# A minibinder against the FAD assembly factor SdhE

The target is SdhE from Acetobacteraceae, a small protein that helps attach FAD to succinate dehydrogenase. Its site consists of helical surfaces and adjoining loops, and the binder is an 82-residue, three-helix minibinder.

Target sequence: MPPVTIPDEAPGDAETLPPRQRRMLFRALHRGTKECDLMLGGFVRRNIADFSGPELAELERILEMPDVDLTDWLSGRRPVPEEARGPLLDRIISAAGEPGSGMPDEIR

Starting binder: PPPGYDSPAARRYRREEAALRRRLDRVWLRYRRRRGGAASEAAFYALVSEDSEDPDLAEYWRLRQRLRALHREMKERLERER

A model of the two together, with the target as the first chain:
């Protein structure tokens, strides 16, 4: 039976991702605000292995957005402007509103 | 930052945030180069501290603090004006 080089047990970290995705995950997890690290970083960690090319392209745009805007949009404190909207950002916002996402309850 | 949604103050903070992130990236890339390209970004980040003897780690810490302060200032301004 030929071995598979990919870990088949609980992978614990970004080291199992291609280099591009590893860097994107790191950027999502270490933005500099706790709210953004939890909401954006947590979502990206759970999902980045399954992102399509278009989703990775949108993630790159999201990672360039200011934390002040992202935290307000993800917490629902301000509406997302039309030019910033996209399918991935919409998914992230929806996920941030769910219990167990790692979000502080007072943000909701 | 995308056009069509902001004030002059918001645009200024976005420019300043982008500049700080570029400086942080430059410091990280300089550190990685010194380590022959093999350094893990996660390991680098875990080593960042105010008191580091490594000037790149100490500079990264200072820039990160400036970024955090910038975010606090902008959040406070938005709360007051919204």

Initially, binder helix 1 meets target P66, D67 and D69, helix 2 covers target F26 and H30, and helix 3 lies against target T33 and V68. All structures and outcomes here come from computation, not experiment. Each round edits the parent sequence, meaning the best design so far.

## The F26 face and the acidic patch

Carrying Y5F, E17D, A42R and R68L, the binder is predicted to bind less well than the parent sequence. In the parent, binder loop residue Y5 rests on target D69, W73 and P81, and binder E17 hydrogen-bonds to the target's D67 backbone. Losing the hydroxyl or shortening the acid could matter, but the variant has no reliable pose to inspect.

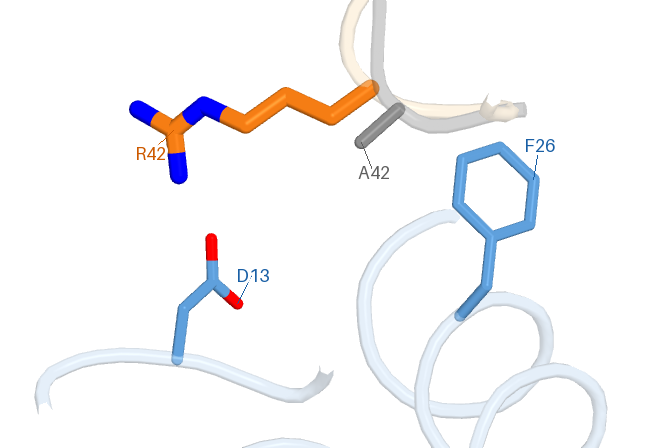
A42R overlaid on the parent's pose, with the old side chain gray, the new one orange, and target D13 and F26 blue. In every panel, a dashed line is a polar contact in that particular model; the text counts only contacts that most of the models share.

The likely effect of R14D with E41V is weaker predicted binding. Binder R14, on helix 1, forms a salt bridge with target D69, and binder E41, on helix 2, leans on target F26. The variant cannot be placed confidently, though an aspartate facing target D69 would plausibly turn attraction into repulsion.

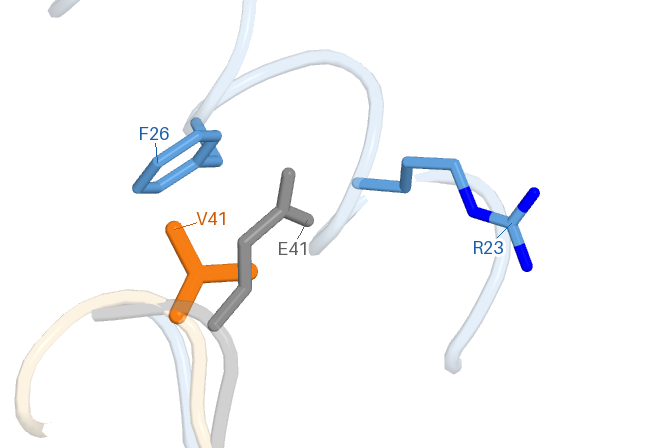
E41V on the parent's pose, beside target R23 and F26.

Once E79M and R82Q are introduced, the modelled interaction weakens. Near the binder's C-terminus, E79 has no steady partner and R82 only grazes target R77. The new pose is uncertain, and these contacts do not explain the loss.

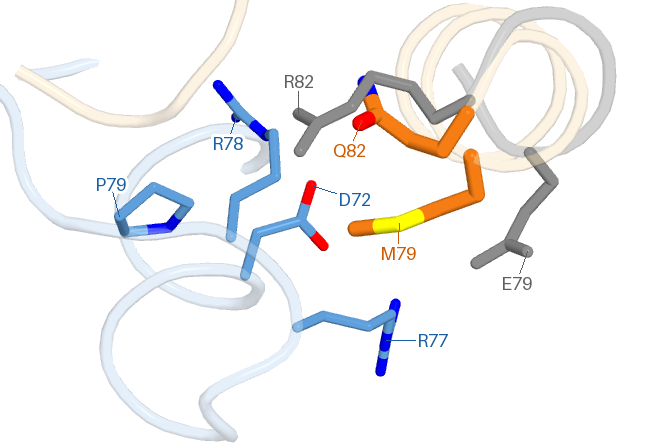
R82Q and E79M on the parent's pose, near target R77 and R78.

Applied together, Y5P, R21I, H71N and R82Q are predicted to be detrimental. Isoleucine cannot keep binder R21's salt bridge to target D67, and proline removes the aromatic ring lying on target W73. Either might contribute, but no dependable pose emerges.

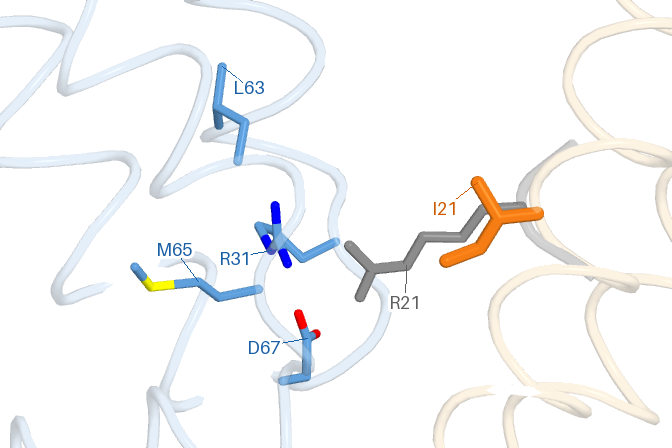
R21I on the parent's pose, near target R31 and D67.

Next come Y5Q, E17D, R68H and L78I, and predicted affinity worsens. Binder R68 and L78, on helix 3, only brush the target, so suspicion falls on the lost ring and shortened acid, although the variant's placement is unresolved.

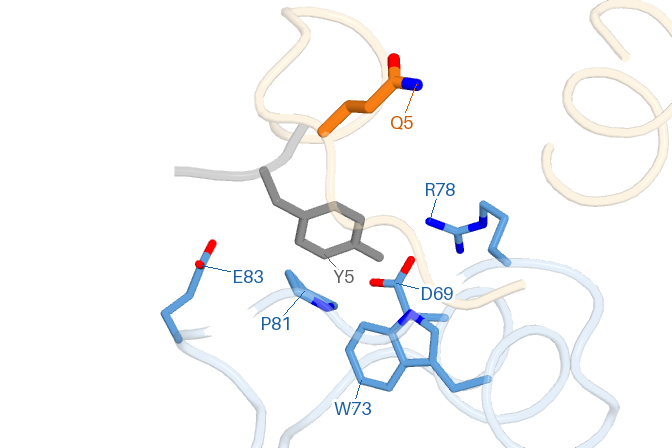
Y5Q on the parent's pose, with target D69, W73 and P81.

With P2A, R21N, E41T and Y45R, the binder is impaired in predicted binding. Binder Y45, on helix 2, covers target F26 and H30, and a charged arginine may suit those rings poorly. Binder position 21 also gives up its charge, and the model settles on no clear pose.

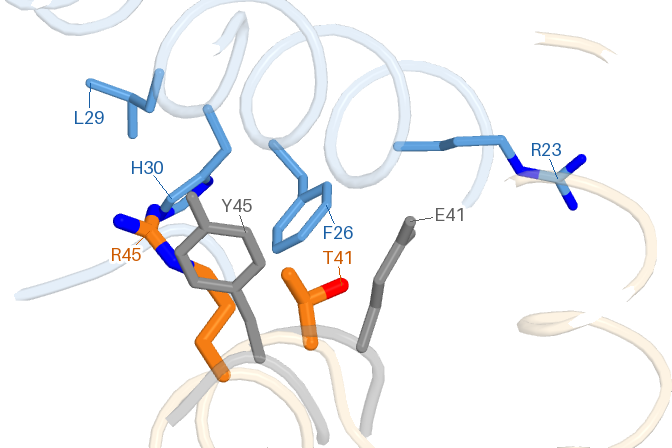
E41T and Y45R on the parent's pose, by target F26 and H30.

The expected effect of R14T, E41K, Y45L and L78V is that binding gets weaker. Threonine cannot form the salt bridge to target D69, and both binder residues seated on target F26 change. Without a trustworthy pose these remain candidate causes. The starting design is still the parent sequence.

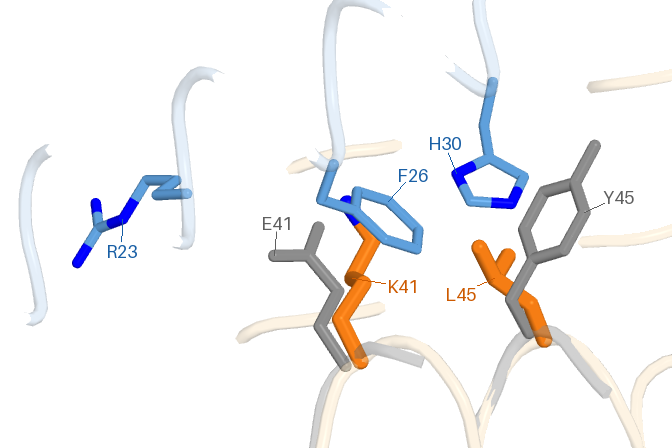
E41K and Y45L on the parent's pose, by target R23, F26 and H30.

## Around the target's H30–T33 loop

Once R21Q, R32E, A38N and M74E are introduced, the modelled interaction strengthens greatly. On helix 1, binder R21 pairs with target D67 but sits near the positive target R31; neutral Q21 instead hydrogen-bonds to that arginine's backbone. Binder Y13 gains contacts with target P66 and the V68 backbone, binder position 74 stays on target V68, and binder positions 32 and 38 have no steady partners. Relieved repulsion may help, but no edit is isolated. All four carry forward.

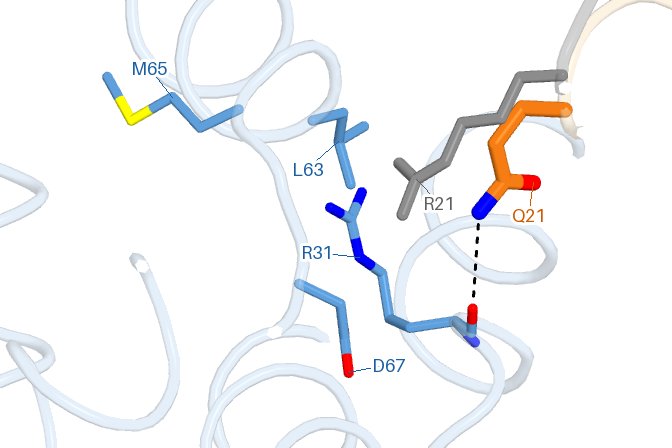
R21Q with target R31 and D67.

Applied to this new parent, E41Y, A42L, K75R and R82G are predicted to be strongly detrimental. Binder E41 now forms a salt bridge with target R23, and binder A42 sits against target P11. Larger, uncharged replacements would lose that bridge and might crowd helix 2, though the pose is too uncertain to tell.

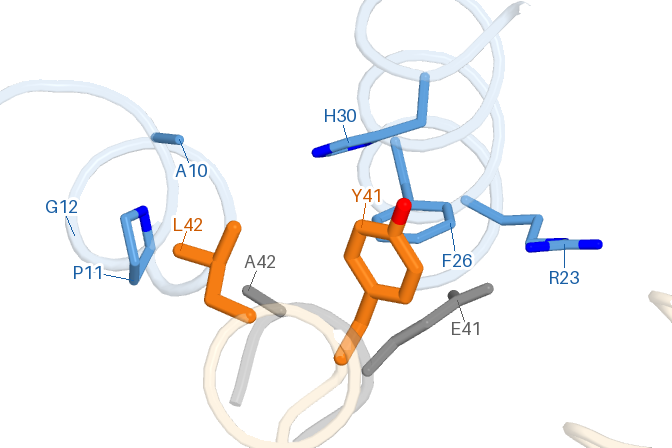
E41Y and A42L on the parent's pose, near target P11, R23 and F26.

The next round brings P2A, E17K, D25V and R82M, and predicted affinity falls sharply. Binder K17 pairs with target D67 but approaches the like-charged target R31. Binder V25 forfeits a salt bridge to target R23, and A2 loses its hold on target P79. The pose shifts and binder Y5 leaves target W73 and P81, so the losses apparently outweigh the new pairings.

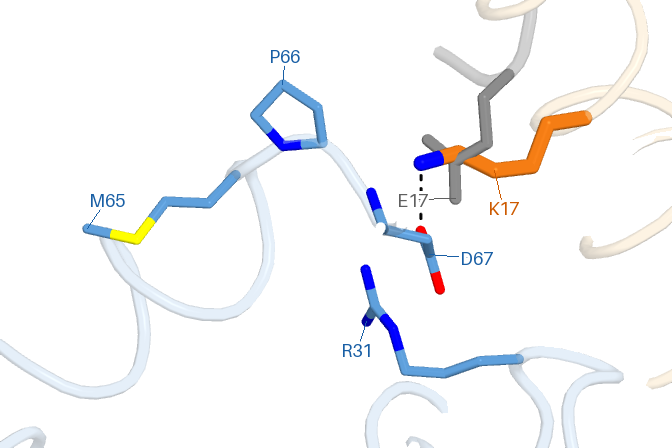
E17K with target R31, P66 and D67.

Carrying R64K and H71N, both on helix 3, the binder improves in predicted binding. Binder K64 hydrogen-bonds to the backbone of target H30 and R31, where arginine has no steady contact. Binder N71 keeps histidine's packing against target T33, D67 and V68 and adds hydrogen bonds to target D67 and the G32 backbone. Exposed loop backbone seems to reward well-placed polar groups, and both edits are kept.

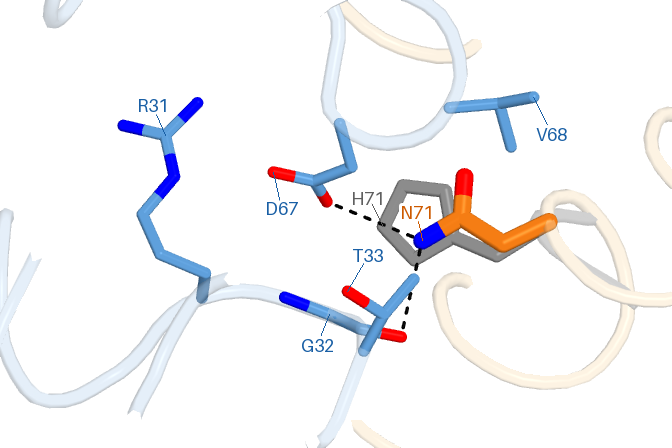
H71N among target G32, T33, D67 and V68.

The likely effect of W28Y with R82Q is that predicted binding gets neither stronger nor weaker. Binder Y28, on helix 1, reaches target F26, and Q82 removes a like charge near target R77, but binder R14 loses its bridge to target D69. These changes may cancel, and the parent sequence stays.

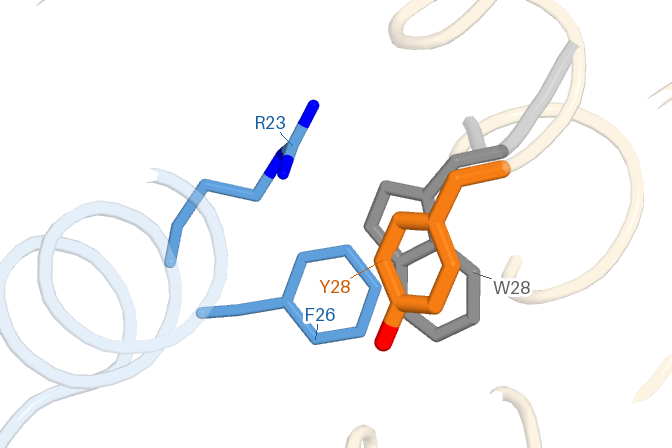
W28Y beside target R23 and F26.

## Target D67 and its neighbours

Once A39N, S40G, Y60I and N71Y are introduced, the modelled interaction remains about as strong. Binder Y71 lacks asparagine's hydrogen bonds but keeps its packing and reaches target T71; the other edited positions make no steady contact. In the shifted pose, binder Y5 gains hydrogen bonds to target D72 and R78, perhaps compensating. These edits are not kept.

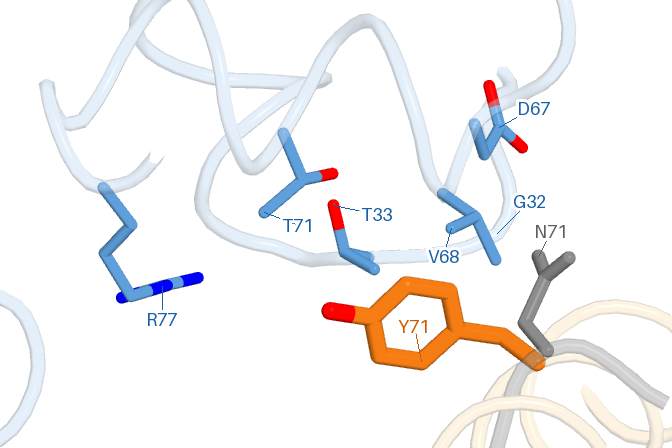
N71Y with target T33, D67, V68 and T71.

Applied together, E17H, Q21R, E41G and E74M are predicted to be beneficial. Binder H17 keeps the hydrogen bond to the target's D67 backbone and adds one to its side chain, plausibly a better match than acid beside acid. Binder R21 bonds to the target's H30 backbone despite nearby target R31, G41 largely releases target F26, and M74 stays on target V68. As the pose shifts, binder W28 meets target F26, and binder E32 replaces D25 as the partner of target R23. Credit belongs to the set, which carries forward.

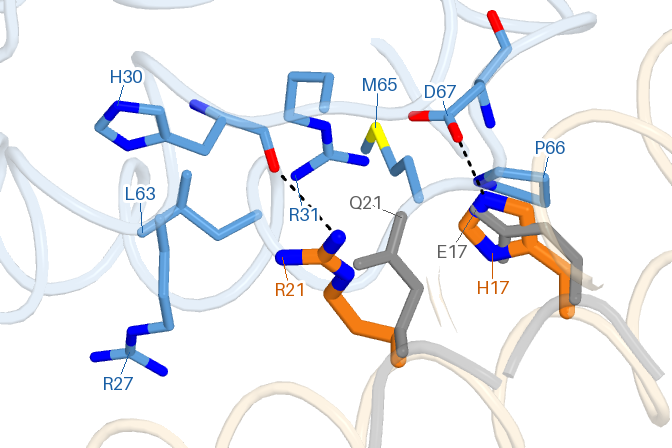
E17H and Q21R with target H30, R31, P66 and D67.

Next are R21Q and A39V, with predicted affinity about maintained. Binder Q21 loses the bond to the target's H30 backbone, while binder loop position 39 still has no steady partner. Arginine therefore looks dispensable here, but the parent sequence is retained.

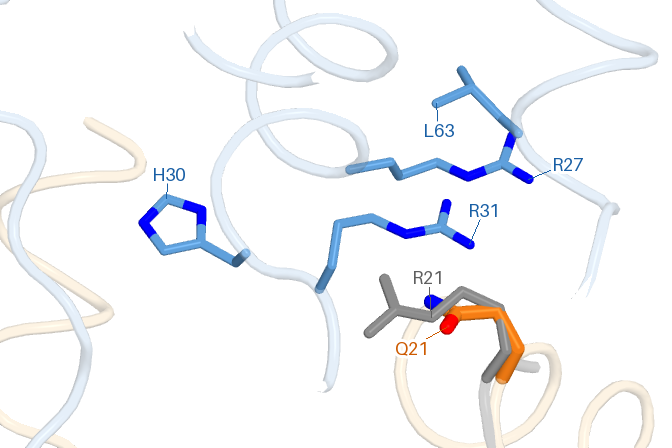
R21Q near target R27, H30 and R31.

Carrying A39L, S40A, L67V and N71H, the binder is severely impaired in predicted binding. On helix 3, binder L67 rests on target G32 and N71 hydrogen-bonds to target G32 and D67, whereas the two loop positions lack steady contacts. No pose is reliable, but valine may fall short, and histidine made neither hydrogen bond earlier.

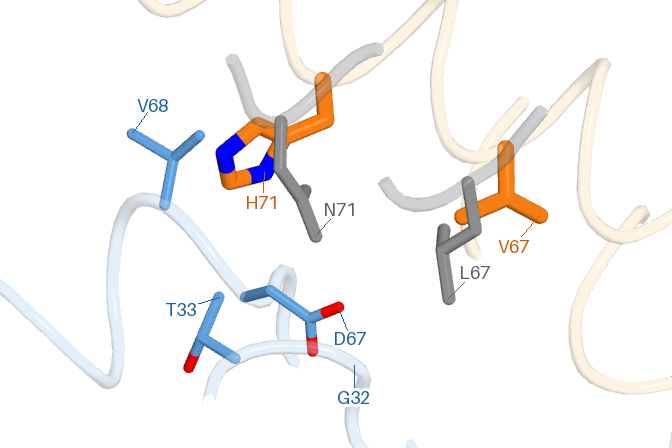
N71H and L67V on the parent's pose, by target G32, T33 and D67.

The expected effect of P2K, R21A, W28F and L67D is much weaker binding. The binder's new aspartate trades packing on target G32 for probable repulsion from target D67. Binder K2 abandons target P79 and P81, and A21 loses target H30, although F28 still covers target F26. The pose shifts, breaking binder R14's bridge to target D69.

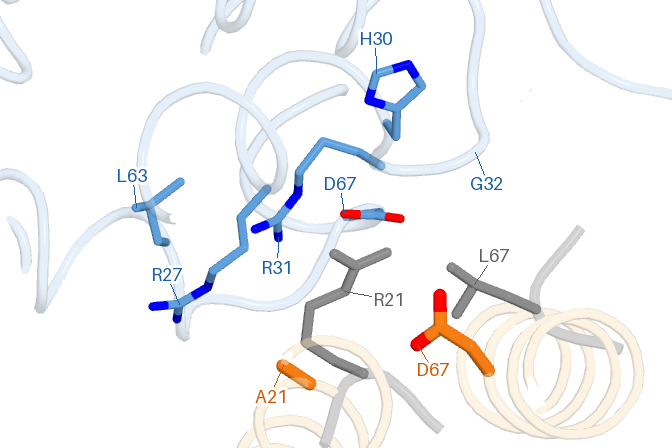
R21A and L67D with target H30, G32 and D67.

Once P2V, L67R, L78D and R82K are introduced, the modelled interaction weakens greatly. Binder R67 gains a salt bridge to target D67 and a bond to the target's R31 backbone, yet binder R21 and K64 lose their bonds to that loop as the pose shifts. Binder D78 also puts an acid near target D72. An attractive local pairing may thus come at its neighbours' expense.

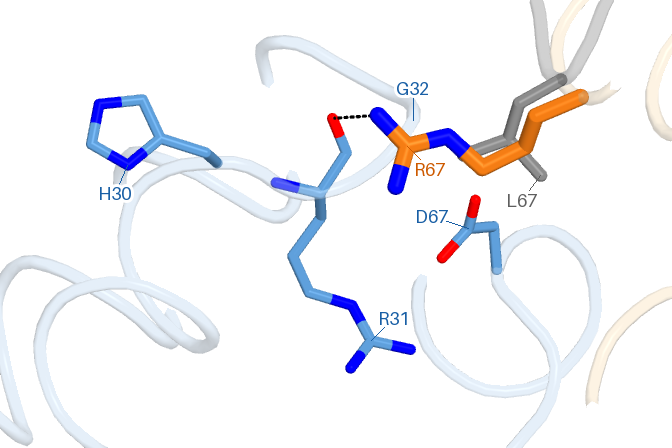
L67R with target R31, G32 and D67.

## The whole interface

The best design comes from the E17H, Q21R, E41G and E74M round and is predicted to bind far better than the start. Its net edits are E17H, R32E, A38N, E41G, R64K and H71N, since binder positions 21 and 74 have reverted.

Final binder: PPPGYDSPAARRYRREHAALRRRLDRVWLRYERRRGGNASGAAFYALVSEDSEDPDLAEYWRLKQRLRALNREMKERLERER

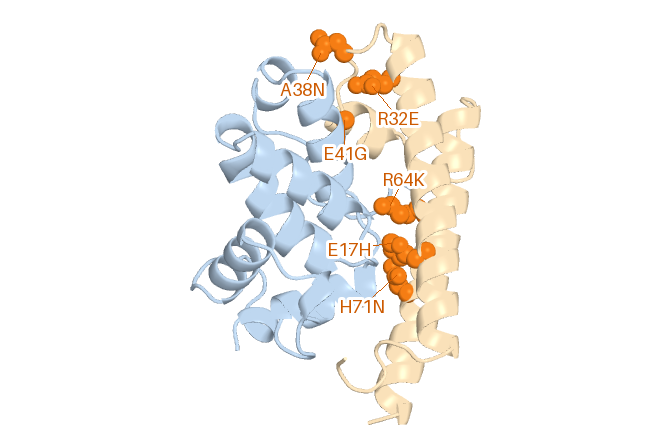
The final complex, with the target pale blue, the binder pale orange, and side chains that differ from the start as orange spheres.

The predictions favor neutral hydrogen-bonding side chains at binder positions 17 and 71, facing target D67, and a lysine at 64 reaching the target's H30–R31 backbone. Packing surrounds this polar centre: binder P2 and Y5 around target P81, Y13 and M74 on target V68, L67 on target G32, and aromatic W28, F44, Y45 and Y60 over target F26 and H30. Binder R14 and E32 supply charges complementary to target D69 and R23.

Because edits always come in groups, individual preferences are inferences. The binder appears to tolerate glutamine at 21 and tyrosine at 28 or 71. The predictions disfavor sets that replace its P2, Y5, R14 or Y45, shorten or charge its L67, or add acids beside target D67, D69 or D72.